The starting design was an antibody Fv set against a largely helical face of the Toprim domain of recombination protein RecR from Brachyspira hyodysenteriae.

Target sequence: NKICIVESYPDMLAIEKTEEYNGVYHILGGLISPLKGIGISDIRIKELIERVNNNSIEEIMIAFSASLEADTTASYIYKTLKDNNFNGRITRITYGIS

Starting design: VH: QVQLVQSGAEVKKPGSSVKVSCKASGYTFTDYYISWVRQAPGQGLEYLGIIDPKSGSTNYNEKFKGRVTITADKSTSTAYMELSSLRSEDTAVYYCARVTKGGSDEPTDLDVWGQGTMVTVSS VL: DVVMTQSPLSLPVTLGQPASISCRSSQSVDPNFPGNSLYWFQQRPGQSPRRLIYKISNRASGVPDRFSGSGSGTDFTLKISRVEAEDVGVYYCMQEFGVFRTFGQGTKLEIK

Every structure and outcome here came from computation, and none was measured. Numbering runs sequentially along each chain, and binder residues are marked VH or VL.

VH Y33, I50, D52 and S57 gathered around target L68. VH Y33 also hydrogen-bonded to that leucine's backbone, and VH S57 to target E69. In CDR-L1, VL F33 lay against target I62, A74, Y78, I90 and R92, while VL P34 met target R92 and VL D30 hydrogen-bonded to target Y78. In CDR-L3, VL F97 touched target Y78, VL V99 covered target L68, D71 and T72, and VL F100 rested on target S75.

Each mutant was made from and compared with the reference, the best design up to that point.

## Mutant 1: VH D31S/T108G

VH D31S/T108G was predicted to leave binding about the same, so the starting design stayed the reference. The substitutions removed a charge from CDR-H1 and a branched side chain from CDR-H3, but neither position engaged the target consistently before or after.

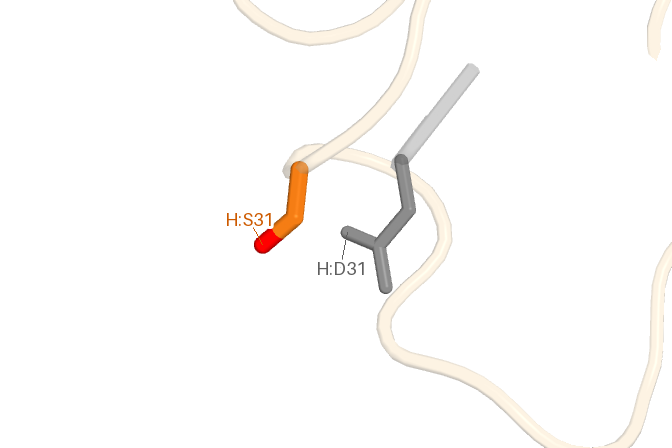
VH D31S is shown with no target residue near enough to draw; close-ups have the old side chain gray, the new one orange and target residues blue. Only one of the repeated predictions is pictured each time, with dashes for its possible hydrogen bonds; some don't hold up in repeat predictions, and the text doesn't count them.

## Mutant 2: VL P34Y/F97Y

With VL P34Y/F97Y, the Fv was expected to bind about as strongly, and the pair was not kept. VL Y34 still lay against target R92, adding a backbone-to-backbone hydrogen bond with it and a contact with target T94. VL Y97 stayed on target Y78 and bonded to the backbone of target K79. Extra hydrogen bonds need not pay, perhaps because polar groups must shed water to form them.

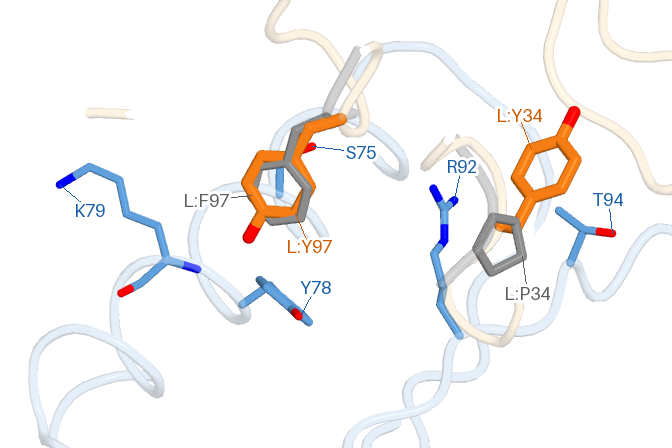
VL P34Y/F97Y is shown with target S75, Y78, K79, R92 and T94.

## Mutant 3: VL P34E/F97W

Under VL P34E/F97W, modelled binding was essentially unaffected, and the reference stood. VL E34 leaned on target R92 and hydrogen-bonded to target T94, while the larger ring at VL 97 traded target Y78 for K79. Both positions seemed to tolerate several side chains.

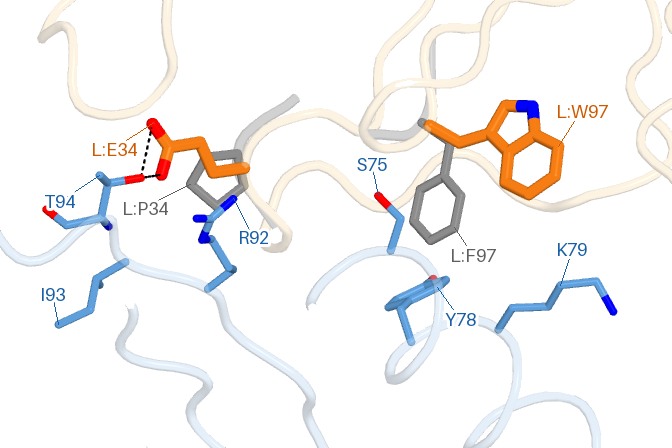
VL P34E/F97W is shown with target Y78, K79, R92 and T94.

## Mutant 4: VH Y33I/S57K

With VH Y33I/S57K, the Fv ranked far below the reference in predicted binding and was discarded. It could not be placed reliably on the target, so its contacts were unknown. Isoleucine lacks the ring and hydroxyl that VH Y33 had offered target L68, and lysine is much longer than the serine that had bonded to target E69. Either change could have been responsible.

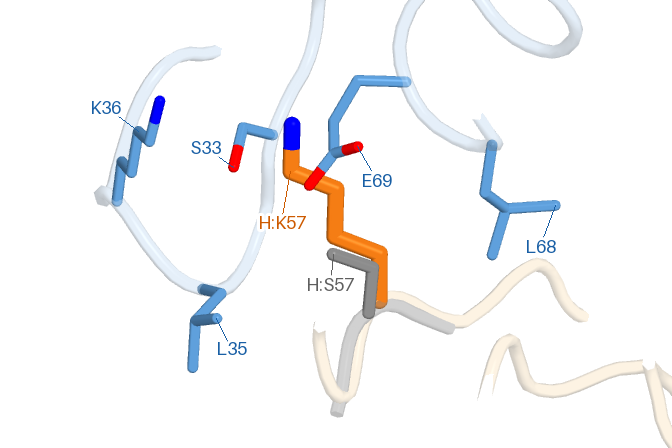
VH S57K, overlaid on the earlier design's pose, is shown with target S33, L35, K36, L68 and E69.

## Mutant 5: VH S57F/T58L

With VH S57F/T58L in place, the modelled Fv appeared to underperform the reference and was dropped. VH F57 spread across target S33, P34, L68 and E69 but could not make serine's hydrogen bond to the glutamate. VH 58 remained peripheral, and the bond from VL D30 to target Y78 also disappeared. The broader packing possibly failed to repay those losses.

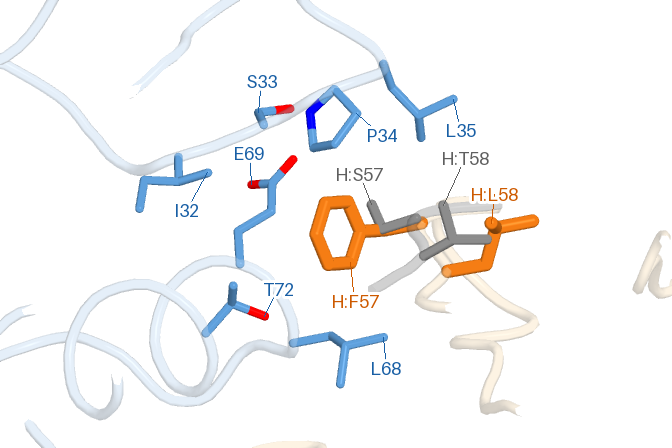
VH S57F/T58L is shown with target S33, P34, L68 and E69.

## Mutant 6: VL V99S/F100Y

VL V99S/F100Y was predicted to leave the Fv about level with the reference, which was retained. VL S99 only grazed target L68, T72 and S75, giving up valine's closer fit, and VL Y100 lost phenylalanine's contact with target S75. These CDR-L3 contacts therefore seemed to bear little of the load.

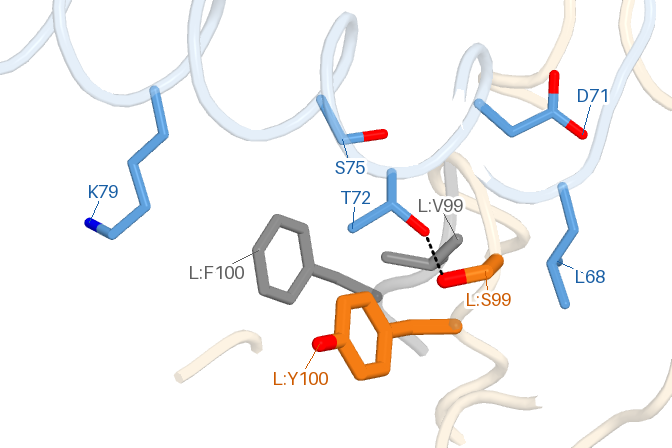
VL V99S/F100Y is shown with target L68, D71, T72, S75 and K79.

## Mutant 7: VL N32F/N36H

Carrying VL N32F/N36H, the Fv was expected to bind about as well as before, and the reference stayed. Despite their rings, VL F32 only skimmed target R89, T91 and R92, and VL H36 only brushed target Y78. Both remained as marginal as the asparagines had been.

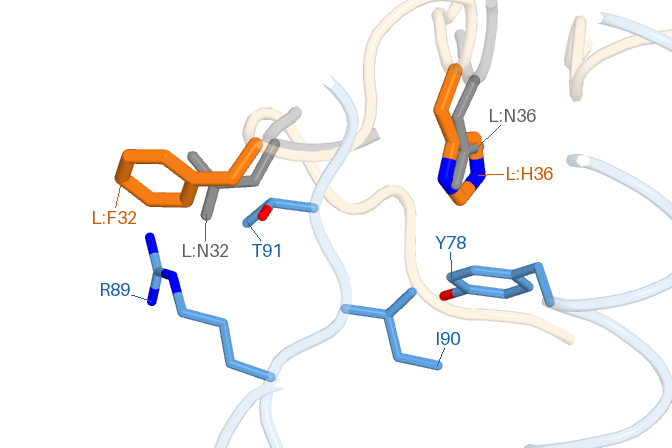
VL N32F/N36H is shown with target Y78, R89, I90 and T91.

## Mutant 8: VH S57M/G102N

Under VH S57M/G102N, computed binding was about the same, and neither substitution was kept. VH M57 lay against target P34, L68 and E69, and the hydrogen bonds to target E69 and Y78 vanished as in mutant 5. This time VH N102 touched and hydrogen-bonded to target D71, which glycine had scarcely reached. Gains and losses may have cancelled.

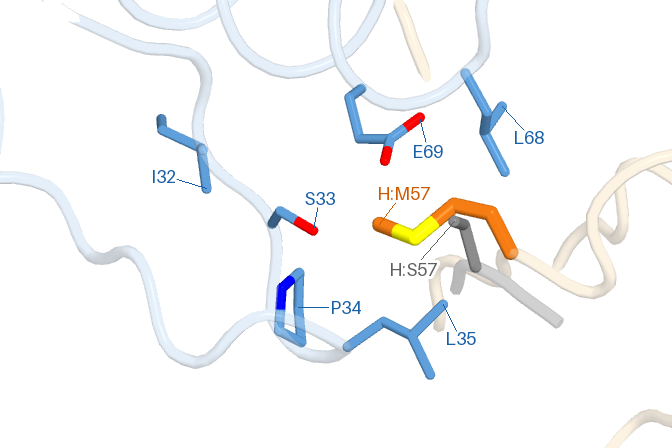
VH S57M is shown with target S33, P34, L68 and E69.

## Mutant 9: VH P107A / VL N36L

With VH P107A / VL N36L, the Fv ranked above the reference in predicted binding and replaced it. VL L36 settled against target Y78, which asparagine and histidine had only brushed. A nonpolar side chain suits an aromatic ring, making this a plausible source of the gain. VH 107 stayed clear of the target, but removing its proline could have contributed through the shape of CDR-H3.

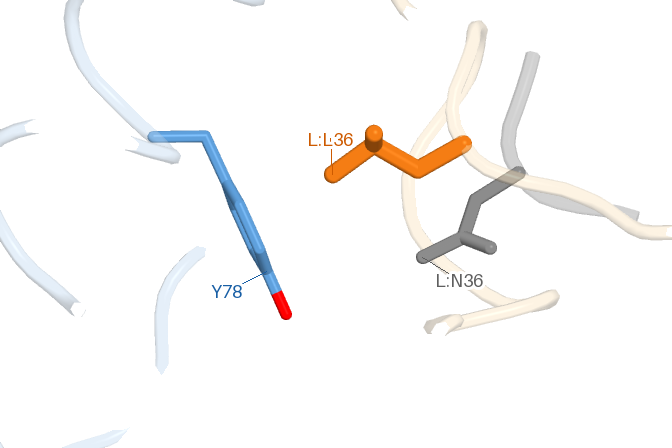
VL N36L is shown with target Y78.

## Mutant 10: VH D52M/K101S

With VH D52M/K101S in place, the modelled Fv fell far short of the reference and was set aside. VH M52 pressed against target S67 and L68, which the aspartate touched only lightly in this reference. VH S101, like the lysine, just grazed target A66 and D71. Two charges were removed near the interface, but the contacts did not explain so large a decline.

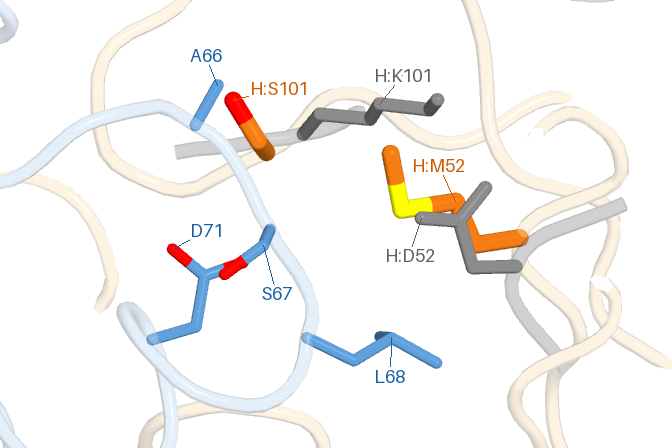
VH D52M/K101S is shown with target A66, S67, L68 and D71.

## Mutant 11: VH V99G / VL F100T

VH V99G / VL F100T was predicted to make a better binder, which became the reference. Neither position held a lasting target contact in the previous reference or the mutant. Elsewhere, VH D52 closed onto target L68 and hydrogen-bonded to its backbone, despite approaching the like charge of target E69. Smaller side chains in the CDR3 loops may have let the Fv seat more closely.

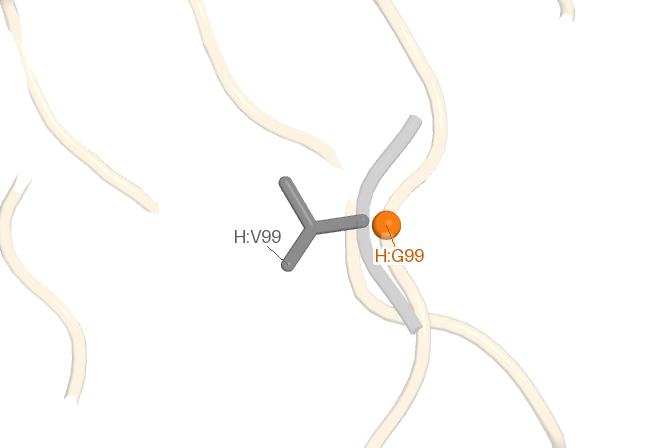
VH V99G is shown with no target residue near enough to draw.

## Mutant 12: VH I50P / VL E96Y

Given VH I50P / VL E96Y, the Fv was expected to bind more strongly, and both substitutions were carried forward. VH P50 preserved the nonpolar contact with target L68. VL 96 had no consistent target contact before or after, but its neighbour VL F97 gained packing against target S75 and Y78. That suggested an indirect adjustment of CDR-L3, though neither substitution could be credited alone.

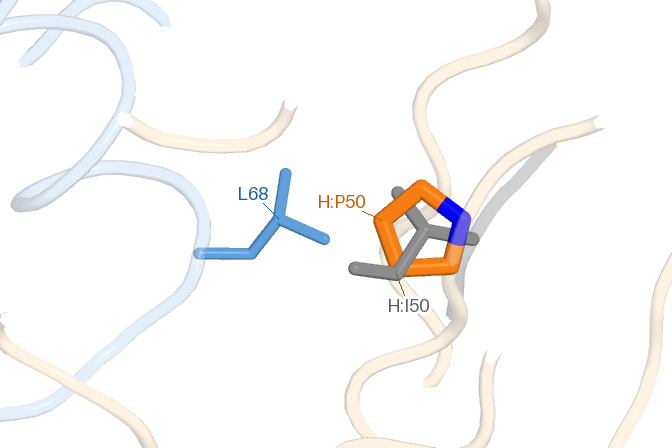
VH I50P is shown with target L68.

## Mutant 13: VH D31S/T108G

Under VH D31S/T108G, the pair from mutant 1, predicted binding was worse, and the reference stood. By now VH D31 hydrogen-bonded to target S98. Serine lost that bond, and VH Y33 stopped packing against target S67, while VH 108 still made no regular contact. A formerly harmless pair had probably become costly because the interface had shifted around it.

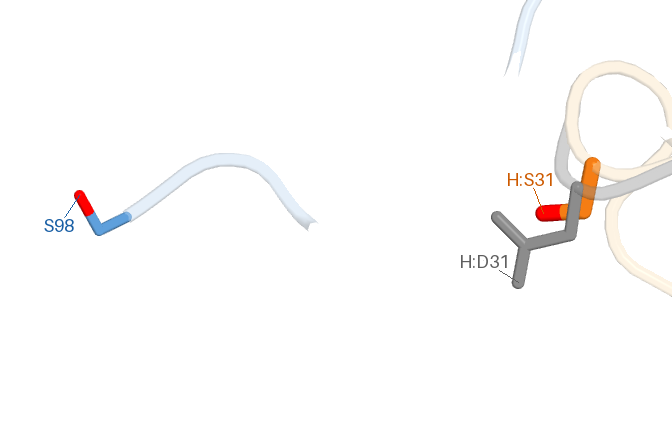
VH D31S is shown with target S98.

## Mutant 14: VL F33L/L36V

With VL F33L/L36V, the Fv ranked far below the reference as a predicted binder and was not kept. VL F33 had spanned target I62, A74, Y78, I90, T91 and R92; of these, leucine reached only Y78 and I90. The shorter VL V36 lost target Y78, as did the VL D30 hydrogen bond and the VL F97 ring. VL P34 moved onto target Y78, I90 and T91, but apparently could not make up for the smaller side chains.

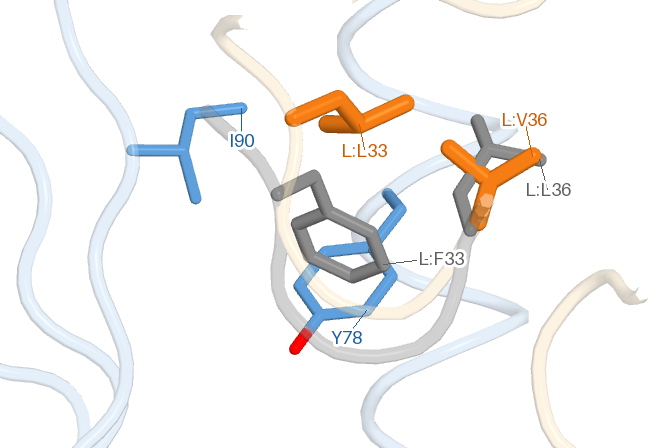
VL F33L/L36V is shown with target Y78 and I90, the old binder overlaid on the new pose.

## Mutant 15: VL F33I/L36D

With VL F33I/L36D in place, the modelled Fv greatly underperformed the reference and was discarded. VL I33 met only target Y78 and K82, and VL D36 left the tyrosine for a salt bridge with that lysine. The backbones of VL S28 and P34 bonded to target K82 and Y78, respectively. Meanwhile VL D30 lost its bond to target Y78, VL F97 its packing on target S75, and VH D52 its packing on target L68. New polar links seemed a poor exchange for a broad nonpolar fit.

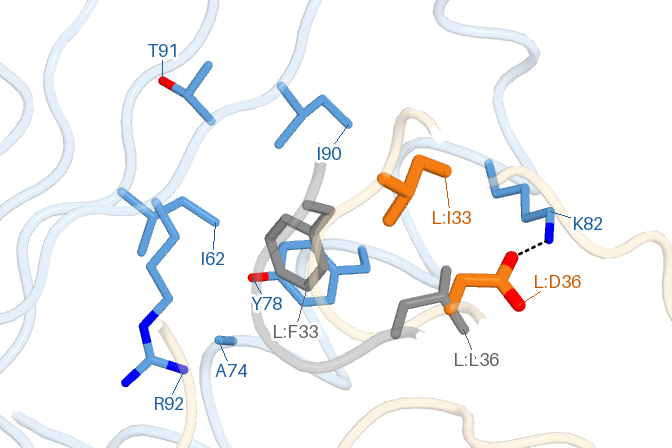
VL F33I/L36D is shown with target I62, A74, Y78, K82, I90, T91 and R92.

## Mutant 16: VH Y33Q/K101E

VH Y33Q/K101E was predicted to make a far poorer binder, so the reference remained. VH Y33 had lain against target S67 and L68, bonding to their backbones and to target D71; glutamine hardly reached this patch. VH E101 lost lysine's contact with target A66, and its negative charge may have been unwelcome near target D71. Hydrogen bonds from VH D52 to target L68 and from VH G102 to target D71 and T94 also went. Together with mutant 4, this implicated the tyrosine, although it was never replaced alone.

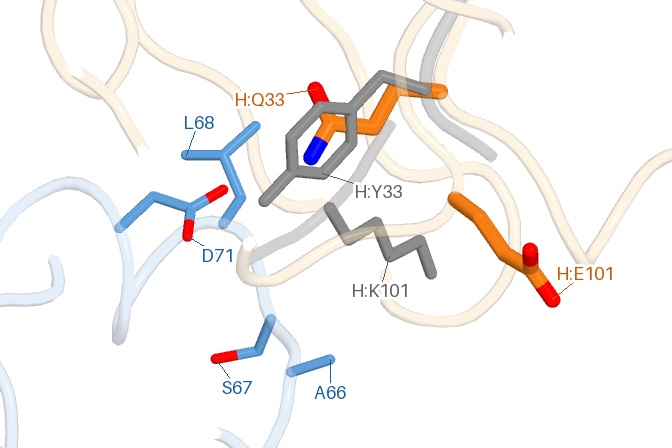
VH Y33Q/K101E is shown with target A66, S67, L68 and D71.

## Mutant 17: VH D31Y / VL V99I

With VH D31Y / VL V99I, the Fv was expected to bind about as strongly, leaving the reference in place. VH Y31 exchanged the hydrogen bond to target S98 for packing on target I97, perhaps a compensation that serine could not offer. VL I99 kept valine's contacts with target L68 and D71.

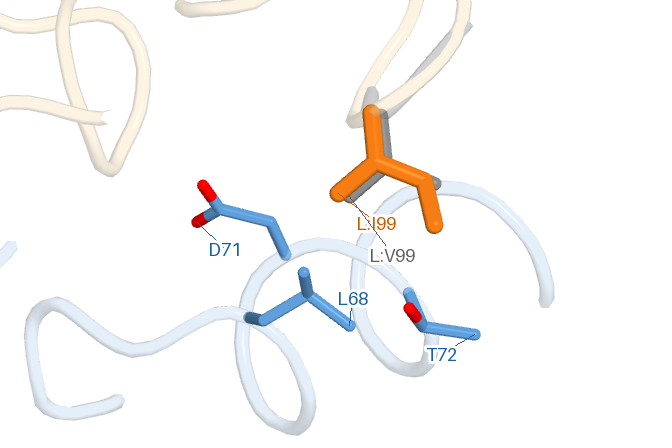
VL V99I is shown with target L68, D71 and T72.

## The final design and what the target favored

The best design was mutant 12, carrying VH I50P/V99G/P107A and VL N36L/E96Y/F100T. It ranked far above the start in predicted binding, with a confidently modelled interface.

Final design: VH: QVQLVQSGAEVKKPGSSVKVSCKASGYTFTDYYISWVRQAPGQGLEYLGPIDPKSGSTNYNEKFKGRVTITADKSTSTAYMELSSLRSEDTAVYYCARGTKGGSDEATDLDVWGQGTMVTVSS VL: DVVMTQSPLSLPVTLGQPASISCRSSQSVDPNFPGLSLYWFQQRPGQSPRRLIYKISNRASGVPDRFSGSGSGTDFTLKISRVEAEDVGVYYCMQYFGVTRTFGQGTKLEIK

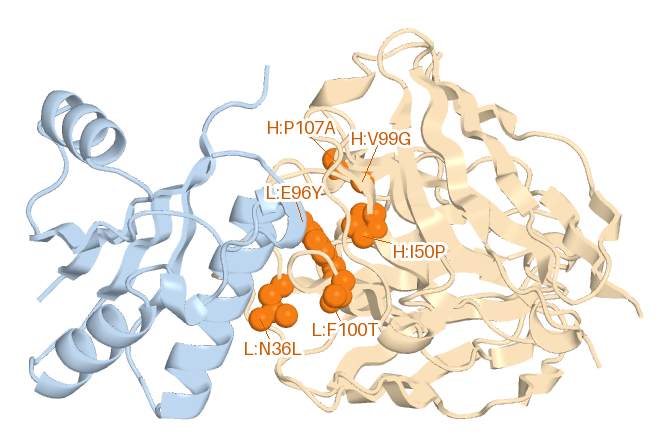
The whole final complex is shown with the target pale blue, the binder pale orange and side chains that differ from the start as orange spheres.

The predictions favored two aromatic anchors, a reading drawn entirely from paired substitutions. One was tyrosine at VH 33, offering both a ring and hydrogen bonds around target S67, L68 and D71. It was supported by nonpolar VH P50, the short polar VH D52 and S57, VH K101 against target A66, and the backbone of VH G102. The other was phenylalanine at VL 33, spanning the target's helix and strands, with VL L36, D30 and F97 surrounding target Y78.

At the edge, the predictions came to favor a side chain at VH 31 that reached the target, while VL 34, 97 and 99 tolerated alternatives. Smaller residues at VH 99 and VL 100, alanine at VH 107 and tyrosine at VL 96 accompanied gains without steadily touching the target. The changes to avoid were replacing either anchor with a smaller nonaromatic residue, shortening or charging VL 36 alongside such a change, removing the charges at VH 52 and 101 together, and adding bulk at both VH 57 and 58.